# A minibinder against the helical surface of PaREP7

The binder covered a largely hydrophobic, mostly helical surface of PaREP7, from Thermoproteaceae, beginning at the target's N-terminus and bordered by arginines and glutamates.

Target: MSIDLKILEEVVERAVKRALEEARSEEMKAVAEALKALADYTKAGFTQVTTEIKELKARVENLEKRVSNVEDGLGSLTEATLSRYVWEDLRLEVEGRGERVLARRRNARVDGLDVDLLVETDRSVYVVEVKTRARRRDVDAVVRKAEAARGAYGKPAVAILAGVRIGDDVEKYAKGKGVLVYRY

Starting binder, 89 residues: SLLEKEADKSIKFVEKNSDLSKKEIKKLVKKAKKEIKEYDPNFDKENDPLSAFIFLIVIALRVLPLIDNKKSQRKVSTFFIKKAISVLQ

Predicted starting complex, target first:
């Protein structure tokens, strides 16, 4: 909409007033008033549509925020579920190797870092980062957490990145950093 | 442009259906545009239906008071009303 509806009202009102002052017949006055009524009707229609568009925009923005909140909550729930599956698989694997699990901690704090899943055995400390969608920065995070765990526990640390969506580029990056990848 | 097209159509119709000369009608159209530019200095650059609607209304209000013949006045007023509605379609 290039021209302002306020300008429409002001210009037409001024032009109608002049035409009414110059009119020499009742017919001309009636035509000038009809043109004013047409402009008034047009302005009212555009104003109502503009108001409804503004309200719709506000509702869409609110909906977008609500969807984002649901997506965040679902991601957190999915990661909690994945953490349990990772634990079950890891336990079977390490016990199958003859390692004895000494501690399993979810959301453990190691040297100021939050570790999604930490499993200490008599031989090693397994540090797991759990993501629904893994990114390169998640690989870097688990490397830092594994290094912290090695220092804190005095044992070799094994870094594991677990996720549902792990791209080929992220997996390649993880392998280059010595990080094991568990896909679910 | 839409404004130029509608102005040209208006000039042709009013010339054919009134005693006003083409020169007089062009002068009235120019005055109508100048009046709108007092409120919208960029009016020459407008190319939207609402701008055409406003232009037709203001042209009509400058032209119609100068038409004394009742039959001509009805023809010209009907033209402007129909045209203003149609540009909003």
């Amino acid at each position: 909409m290039s021209i302002d509806l306020k300008i429409l009202e002001e210009v037409v009102e001024r032009a109608v007033k002049r035409a009414l002052e110059e009119a020499r017949s009742e017919e001309m006055k009636a035509v000038a008033e009809a043109l004013k009524a047409l402009a008034d009707y047009t302005k009212a229609g555009f104003t109502q549509v503009t108001t409804e568009i503004k309200e719709l925009k506000a509702r869409v923005e609110n909906l977008e925020k609500r969807v984002s909140n649901v997506e965040d909550g679902l991601g957190s729930l999915t990661e909690a579920t994945l953490s349990r599956y990772v634990w079950e698989d890891l336990r079977l694997e390490v016990e199958g190797r003859g390692e004895r699990v000494l501690a399993r901690r979810r959301n453990a704090r190691v040297d100021g870092l939050d570790v999604d899943l930490l499993v200490e055995t008599d031989r090693s400390v397994y540090v797991v980062e759990v993501k629904t969608r893994a990114r390169r920065r998640d690989v870097d995070a688990v490397v830092r957490k594994a290094e912290a765990a090695r220092g804190a526990y005095g044992k070799p640390a094994v870094a594991i990145l677990a996720g549902v969506r792990i791209g080929d580029d992220v997996e390649k990056y993880a392998k280059g950093k010595g990080v094991l990848v568990y896909r679910y | 442009s839409l404004l130029e097209k509608e102005a040209d159509k208006s000039i042709k119709f009013v010339e054919k259906n009134s005693d006003l000369s083409k020169k007089e009608i062009k002068k009235l159209v120019k005055k109508a545009k100048k009046e709108i530019k007092e409120y919208d200095p960029n009016f020459d650059k407008e190319n939207d239906p609402l701008s055409a609607f406003i232009f037709l209304i203001v042209i009509a209000l400058r032209v119609l008071p100068l038409i004394d013949n009742k039959k001509s006045q009805r023809k010209v007023s009907t033209f402007f009303i129909k045209k203003a509605i149609s540009v909003l379609q």

Binder helix 3 lay across the middle of the site. Helix 2 ran beside target I7 to R18, and helix 4 beside target E27 to F46. All structures and outcomes were computed, and none was measured.

## Helix 3

The first candidate carried I54L, at an isoleucine that rested against target I3 and L8. It came out far ahead in the prediction and became the running best. The leucine contacted target L8 and V11, and binder L50 also reached L8. Moving the side-chain branch away from the backbone probably let the helices fit together better.

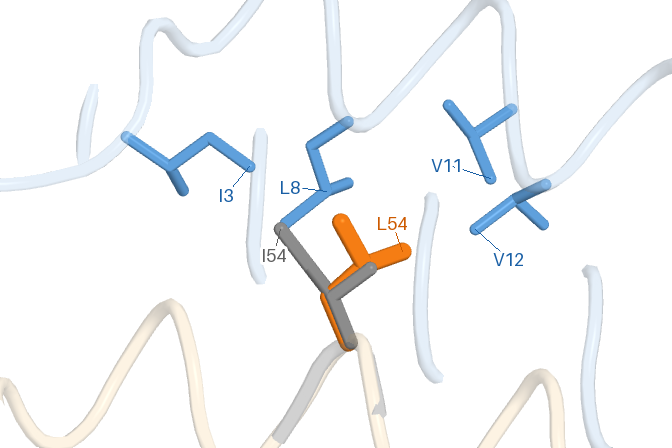
I54L with target I3, L8, V11 and V12, showing the old side chain in gray, the new one in orange and target residues in blue. Each close-up shows one of several predicted models, with close polar atoms joined by dashes; the discussion ignores those that don't recur across predictions.

F53Y added a hydroxyl to a ring that sat among target L8, L38, A39 and T42. The calculation disfavored it. The tyrosine hydrogen-bonded to target T42 and the backbone of L38 and A39, while binder L88 lost contact with T42. The new bonds may not have repaid the cost of burying a polar group.

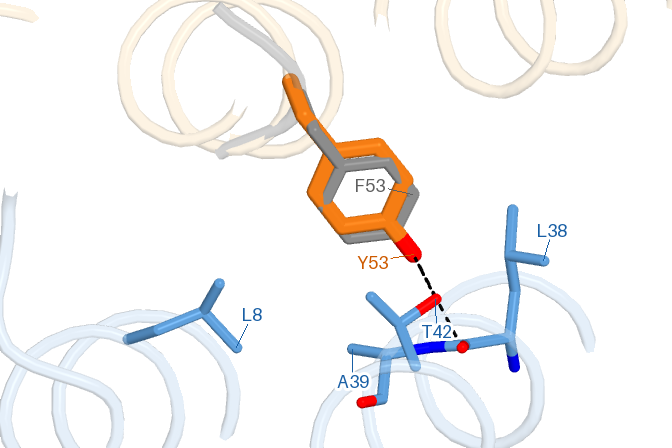
F53Y with target L8, L38, A39 and T42.

R62E reversed the charge of an arginine that lay against target R18, despite their like charges. The modelled interface deteriorated sharply. The glutamate formed a salt bridge with that arginine, so simple charge pairing did not explain the result. Lost packing from the longer side chain may have mattered.

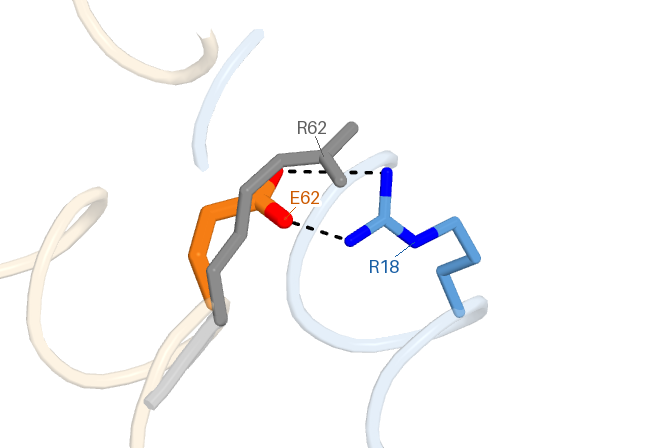
R62E beside target R18.

## The charged border and helix 4

E38K replaced a helix 2 glutamate that formed a salt bridge with target R14. The candidate came out about level with the running best and was not kept. The lysine found no lasting partner, but binder Y39 gained a hydrogen bond to target R14, perhaps offsetting the loss.

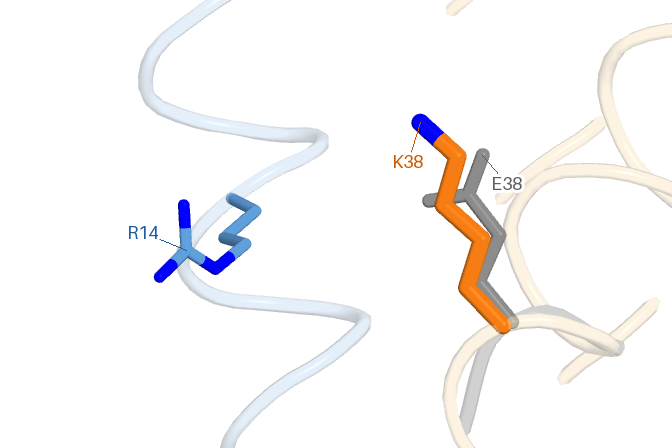
E38K beside target R14.

L66K changed a helix 3 leucine that had no consistent contact with the target. The modelled interface improved, and the edit joined I54L in the running best. The lysine only grazed target E22, so loose electrostatic attraction or the removal of an exposed hydrophobic group may have helped.

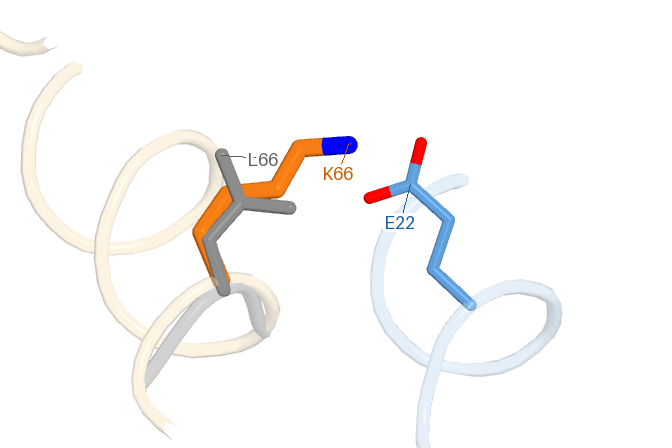
L66K near target E22.

In helix 4, I85M altered a residue that leaned on target L38. The prediction was essentially unchanged, and isoleucine stayed. Methionine made the same contact, suggesting some tolerance for hydrophobic shape here.

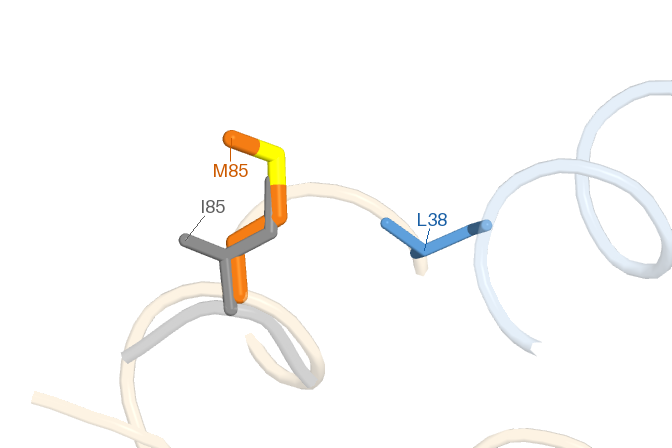
I85M beside target L38.

The next candidate combined E38K, at the salt bridge to target R14, with Q73E, at a helix 4 glutamine touching target M28. It fell far behind in the prediction, and the binder could not be placed reliably. Since E38K alone had been neutral, Q73E or the combination was the likelier cause, possibly through repulsion from target E27.

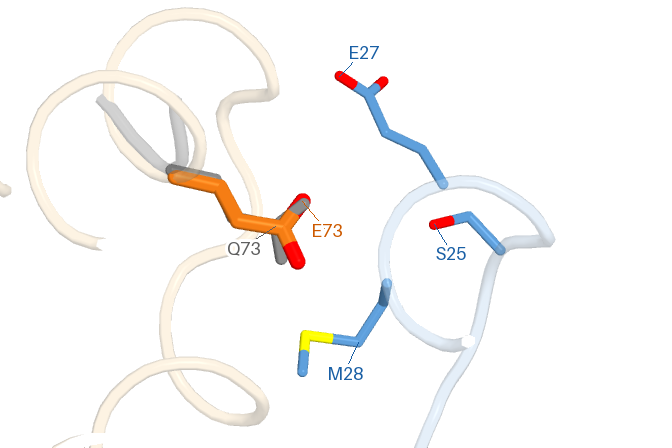
Q73E laid onto the earlier design's pose, with target S25, E27 and M28.

## Helix 2 and the rest of the binding face

Y39W and L50I came together. Binder Y39 lay over target I7, E10, V11 and R14, while L50 in helix 3 met target I3, L8 and F46. The pair greatly underperformed in silico. Tryptophan kept the tyrosine's partners, but isoleucine lost target L8. Either the larger ring or thinner central packing could have been responsible.

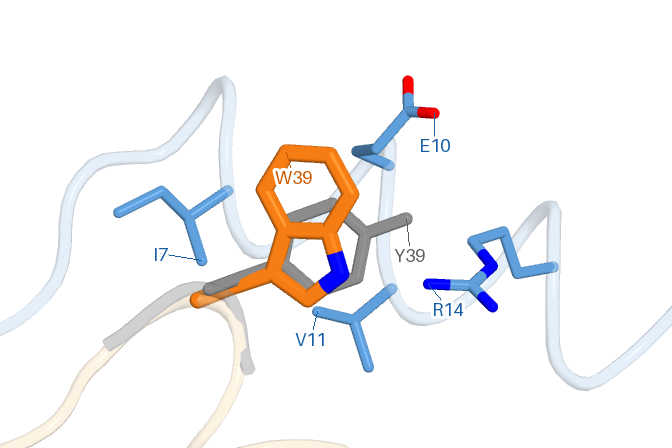
Y39W with target I7, E10, V11 and R14.

E38K was then paired with F53Y, changing both the bridge to target R14 and the ring among target L8, L38, A39 and T42. This candidate came out behind in the prediction. The lysine had no stable contact, the tyrosine hydrogen-bonded to target T42 and the L38 backbone, and binder E35 lost its bridge to target R18. Binder L88 again left target T42, consistent with the penalty from F53Y alone.

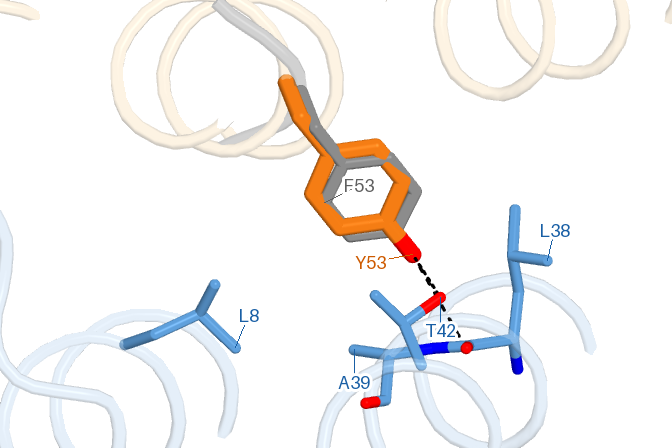
F53Y among target L8, L38, A39 and T42.

I36L reshaped a helix 2 residue that only brushed target V11. The calculation strongly disfavored it and gave no dependable bound arrangement. So light a contact did not explain this, though the isoleucine may have supported the binder's own helix packing.

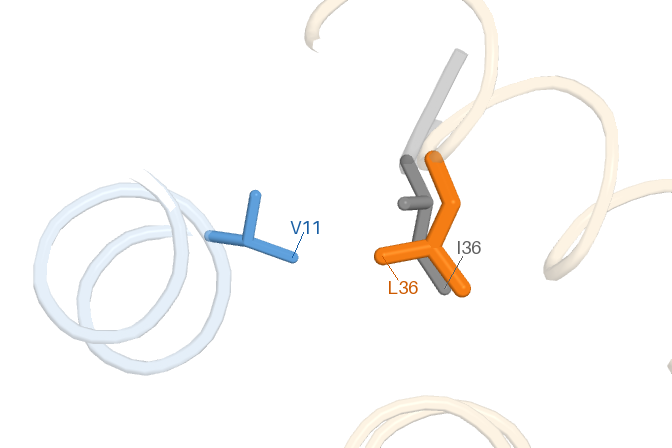
I36L near target V11.

Y39V shortened the side chain spanning target I7, E10, V11 and R14, and the accompanying I85L changed the one against target L38. The modelled interface deteriorated. Both replacements kept those partners, but binder P65 lost target A19 and E22. A small shift of the binder was plausible, although neither edit was isolated.

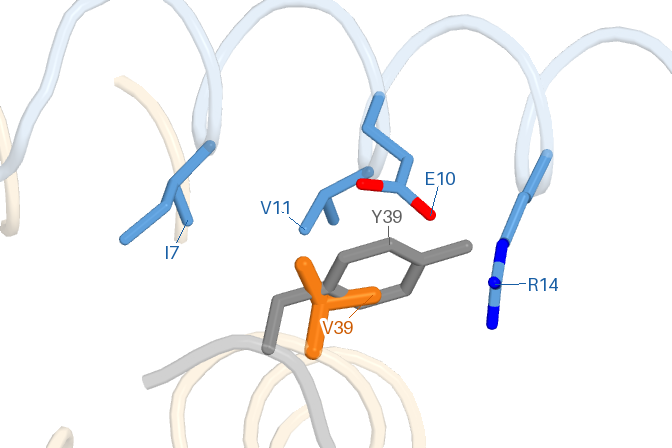
Y39V with target I7, E10, V11 and R14.

E38Q and R74E changed the salt bridges from helix 2 to target R14 and from helix 4 to target E27, respectively. Together they came out far behind in the prediction. Neither new residue held a contact with the target. Because position 38 had tolerated lysine, suspicion fell mainly on R74E, which put an acid near target E27, but it was not tested alone.

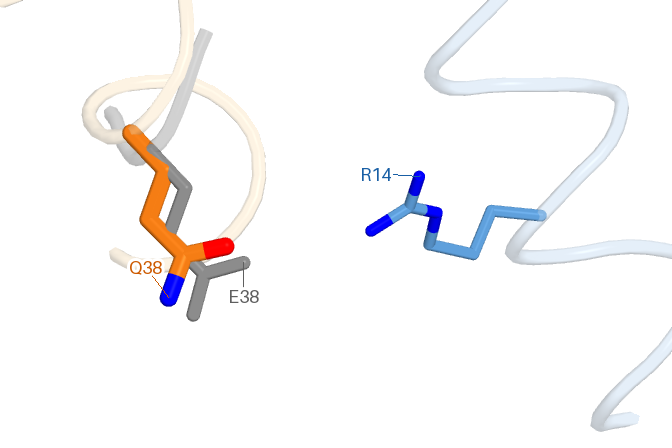
E38Q beside target R14.

## The loops and their neighboring helices

D48Y changed a loop residue lightly touching target S2 and I3, alongside L61W at a helix 3 leucine surrounded by target A15, V16, A19, A32 and L35. The candidate was heavily disfavored by the calculation. No reliable complex emerged. Tryptophan probably overfilled the space between the target helices, though the loop edit may have contributed.

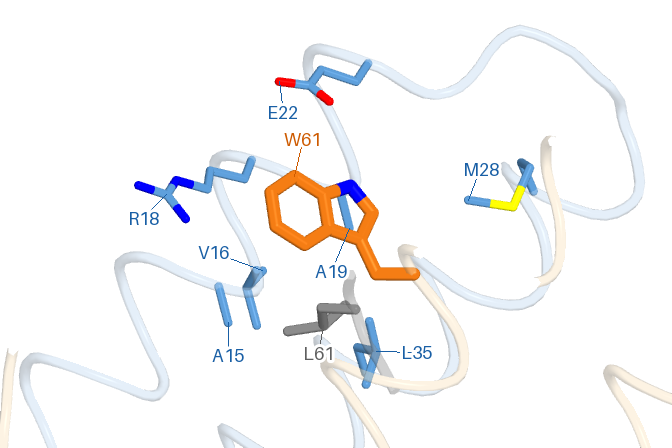
L61W with target A15, V16, R18, A19, E22, M28 and L35.

E46N, at a loop glutamate just reaching target S2, was combined with L54Y, at the leucine against target L8 and V11. The modelled interface deteriorated greatly. Asparagine only skimmed target M1, S2 and I3, while tyrosine traded target V11 for V12, and binder L88 lost target T42. A large, polar-tipped ring likely fitted this aliphatic patch poorly, but the edits were not separated.

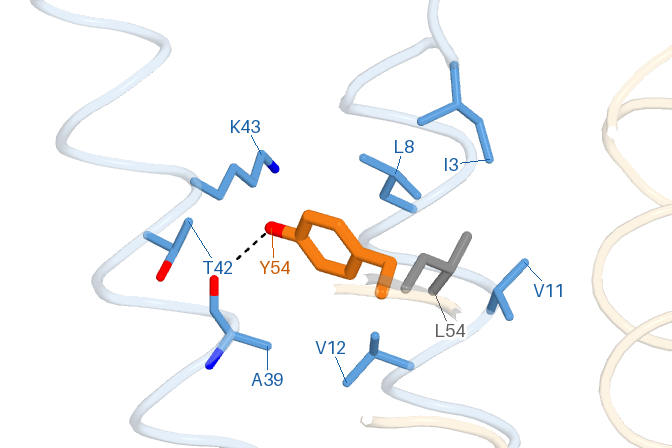
L54Y with target I3, L8, V11, V12, A39, T42 and K43.

E46Y and Q73L replaced the same loop glutamate near target S2 and the helix 4 glutamine on target M28. This candidate outperformed the running best in silico, and both edits were carried forward. Tyrosine covered target M1, S2 and I3, leucine met target E27 and M28, and binder S51 gained a hydrogen bond to the backbone of target I3. Extra packing at either end of the site could have produced the gain.

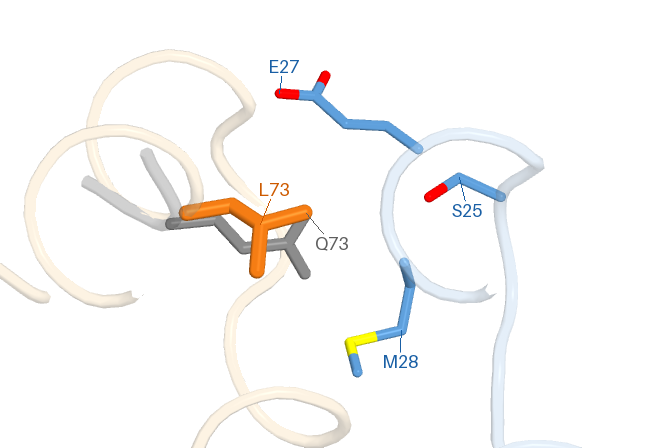
Q73L with target S25, E27 and M28.

I67E changed a loop isoleucine in marginal contact with target R24. The calculation showed no clear preference, so the running best stood. The glutamate hydrogen-bonded to that arginine through its backbone, an interaction that need not depend on an acidic side chain.

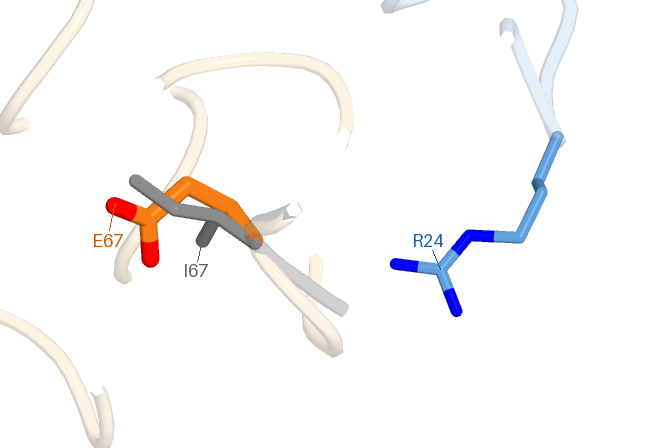
I67E beside target R24.

## The whole interface

The overall best design carried E46Y, I54L, L66K and Q73L. It came out far ahead of the start in the prediction, with a confidently modelled interface.

Final binder: SLLEKEADKSIKFVEKNSDLSKKEIKKLVKKAKKEIKEYDPNFDKYNDPLSAFLFLIVIALRVLPKIDNKKSLRKVSTFFIKKAISVLQ

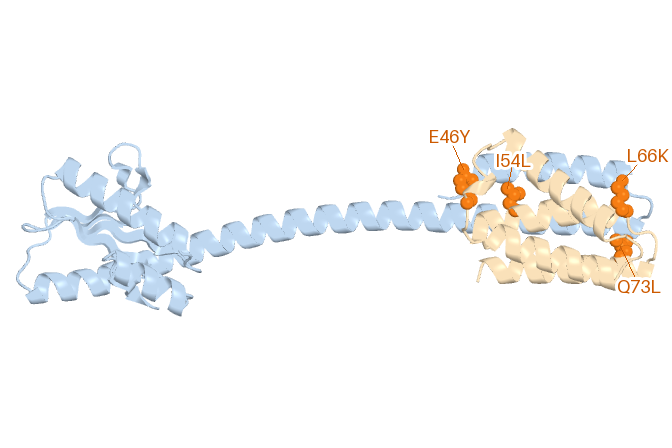
The final complex, with the target in pale blue, the binder in pale orange and side chains that differ from the start as orange spheres.

The predictions favored a closely fitted hydrophobic center on binder helix 3: leucine at 54 against target I3, L8 and V11, phenylalanine at 53 against target L38, A39 and T42, and leucine at 61 between the target helices. Binder L50 and Y39 extended this surface, and position 85 accepted isoleucine or methionine.

At the edges, they favored aromatic Y46 together with aliphatic L73, and lysine at 66. The best design also retained R62 against target R18 and R74 paired with target E27, whereas the salt bridge from binder E38 was dispensable on its own.

The predictions argued against a hydroxyl on the ring at 53, glutamate at 62 and leucine at 36. With less certainty, because the edits came in pairs, they also disfavored bulky aromatics at 54 or 61, acids at 73 or 74, and resizing Y39. Added hydrogen bonds or salt bridges did not by themselves ensure a better modelled interface.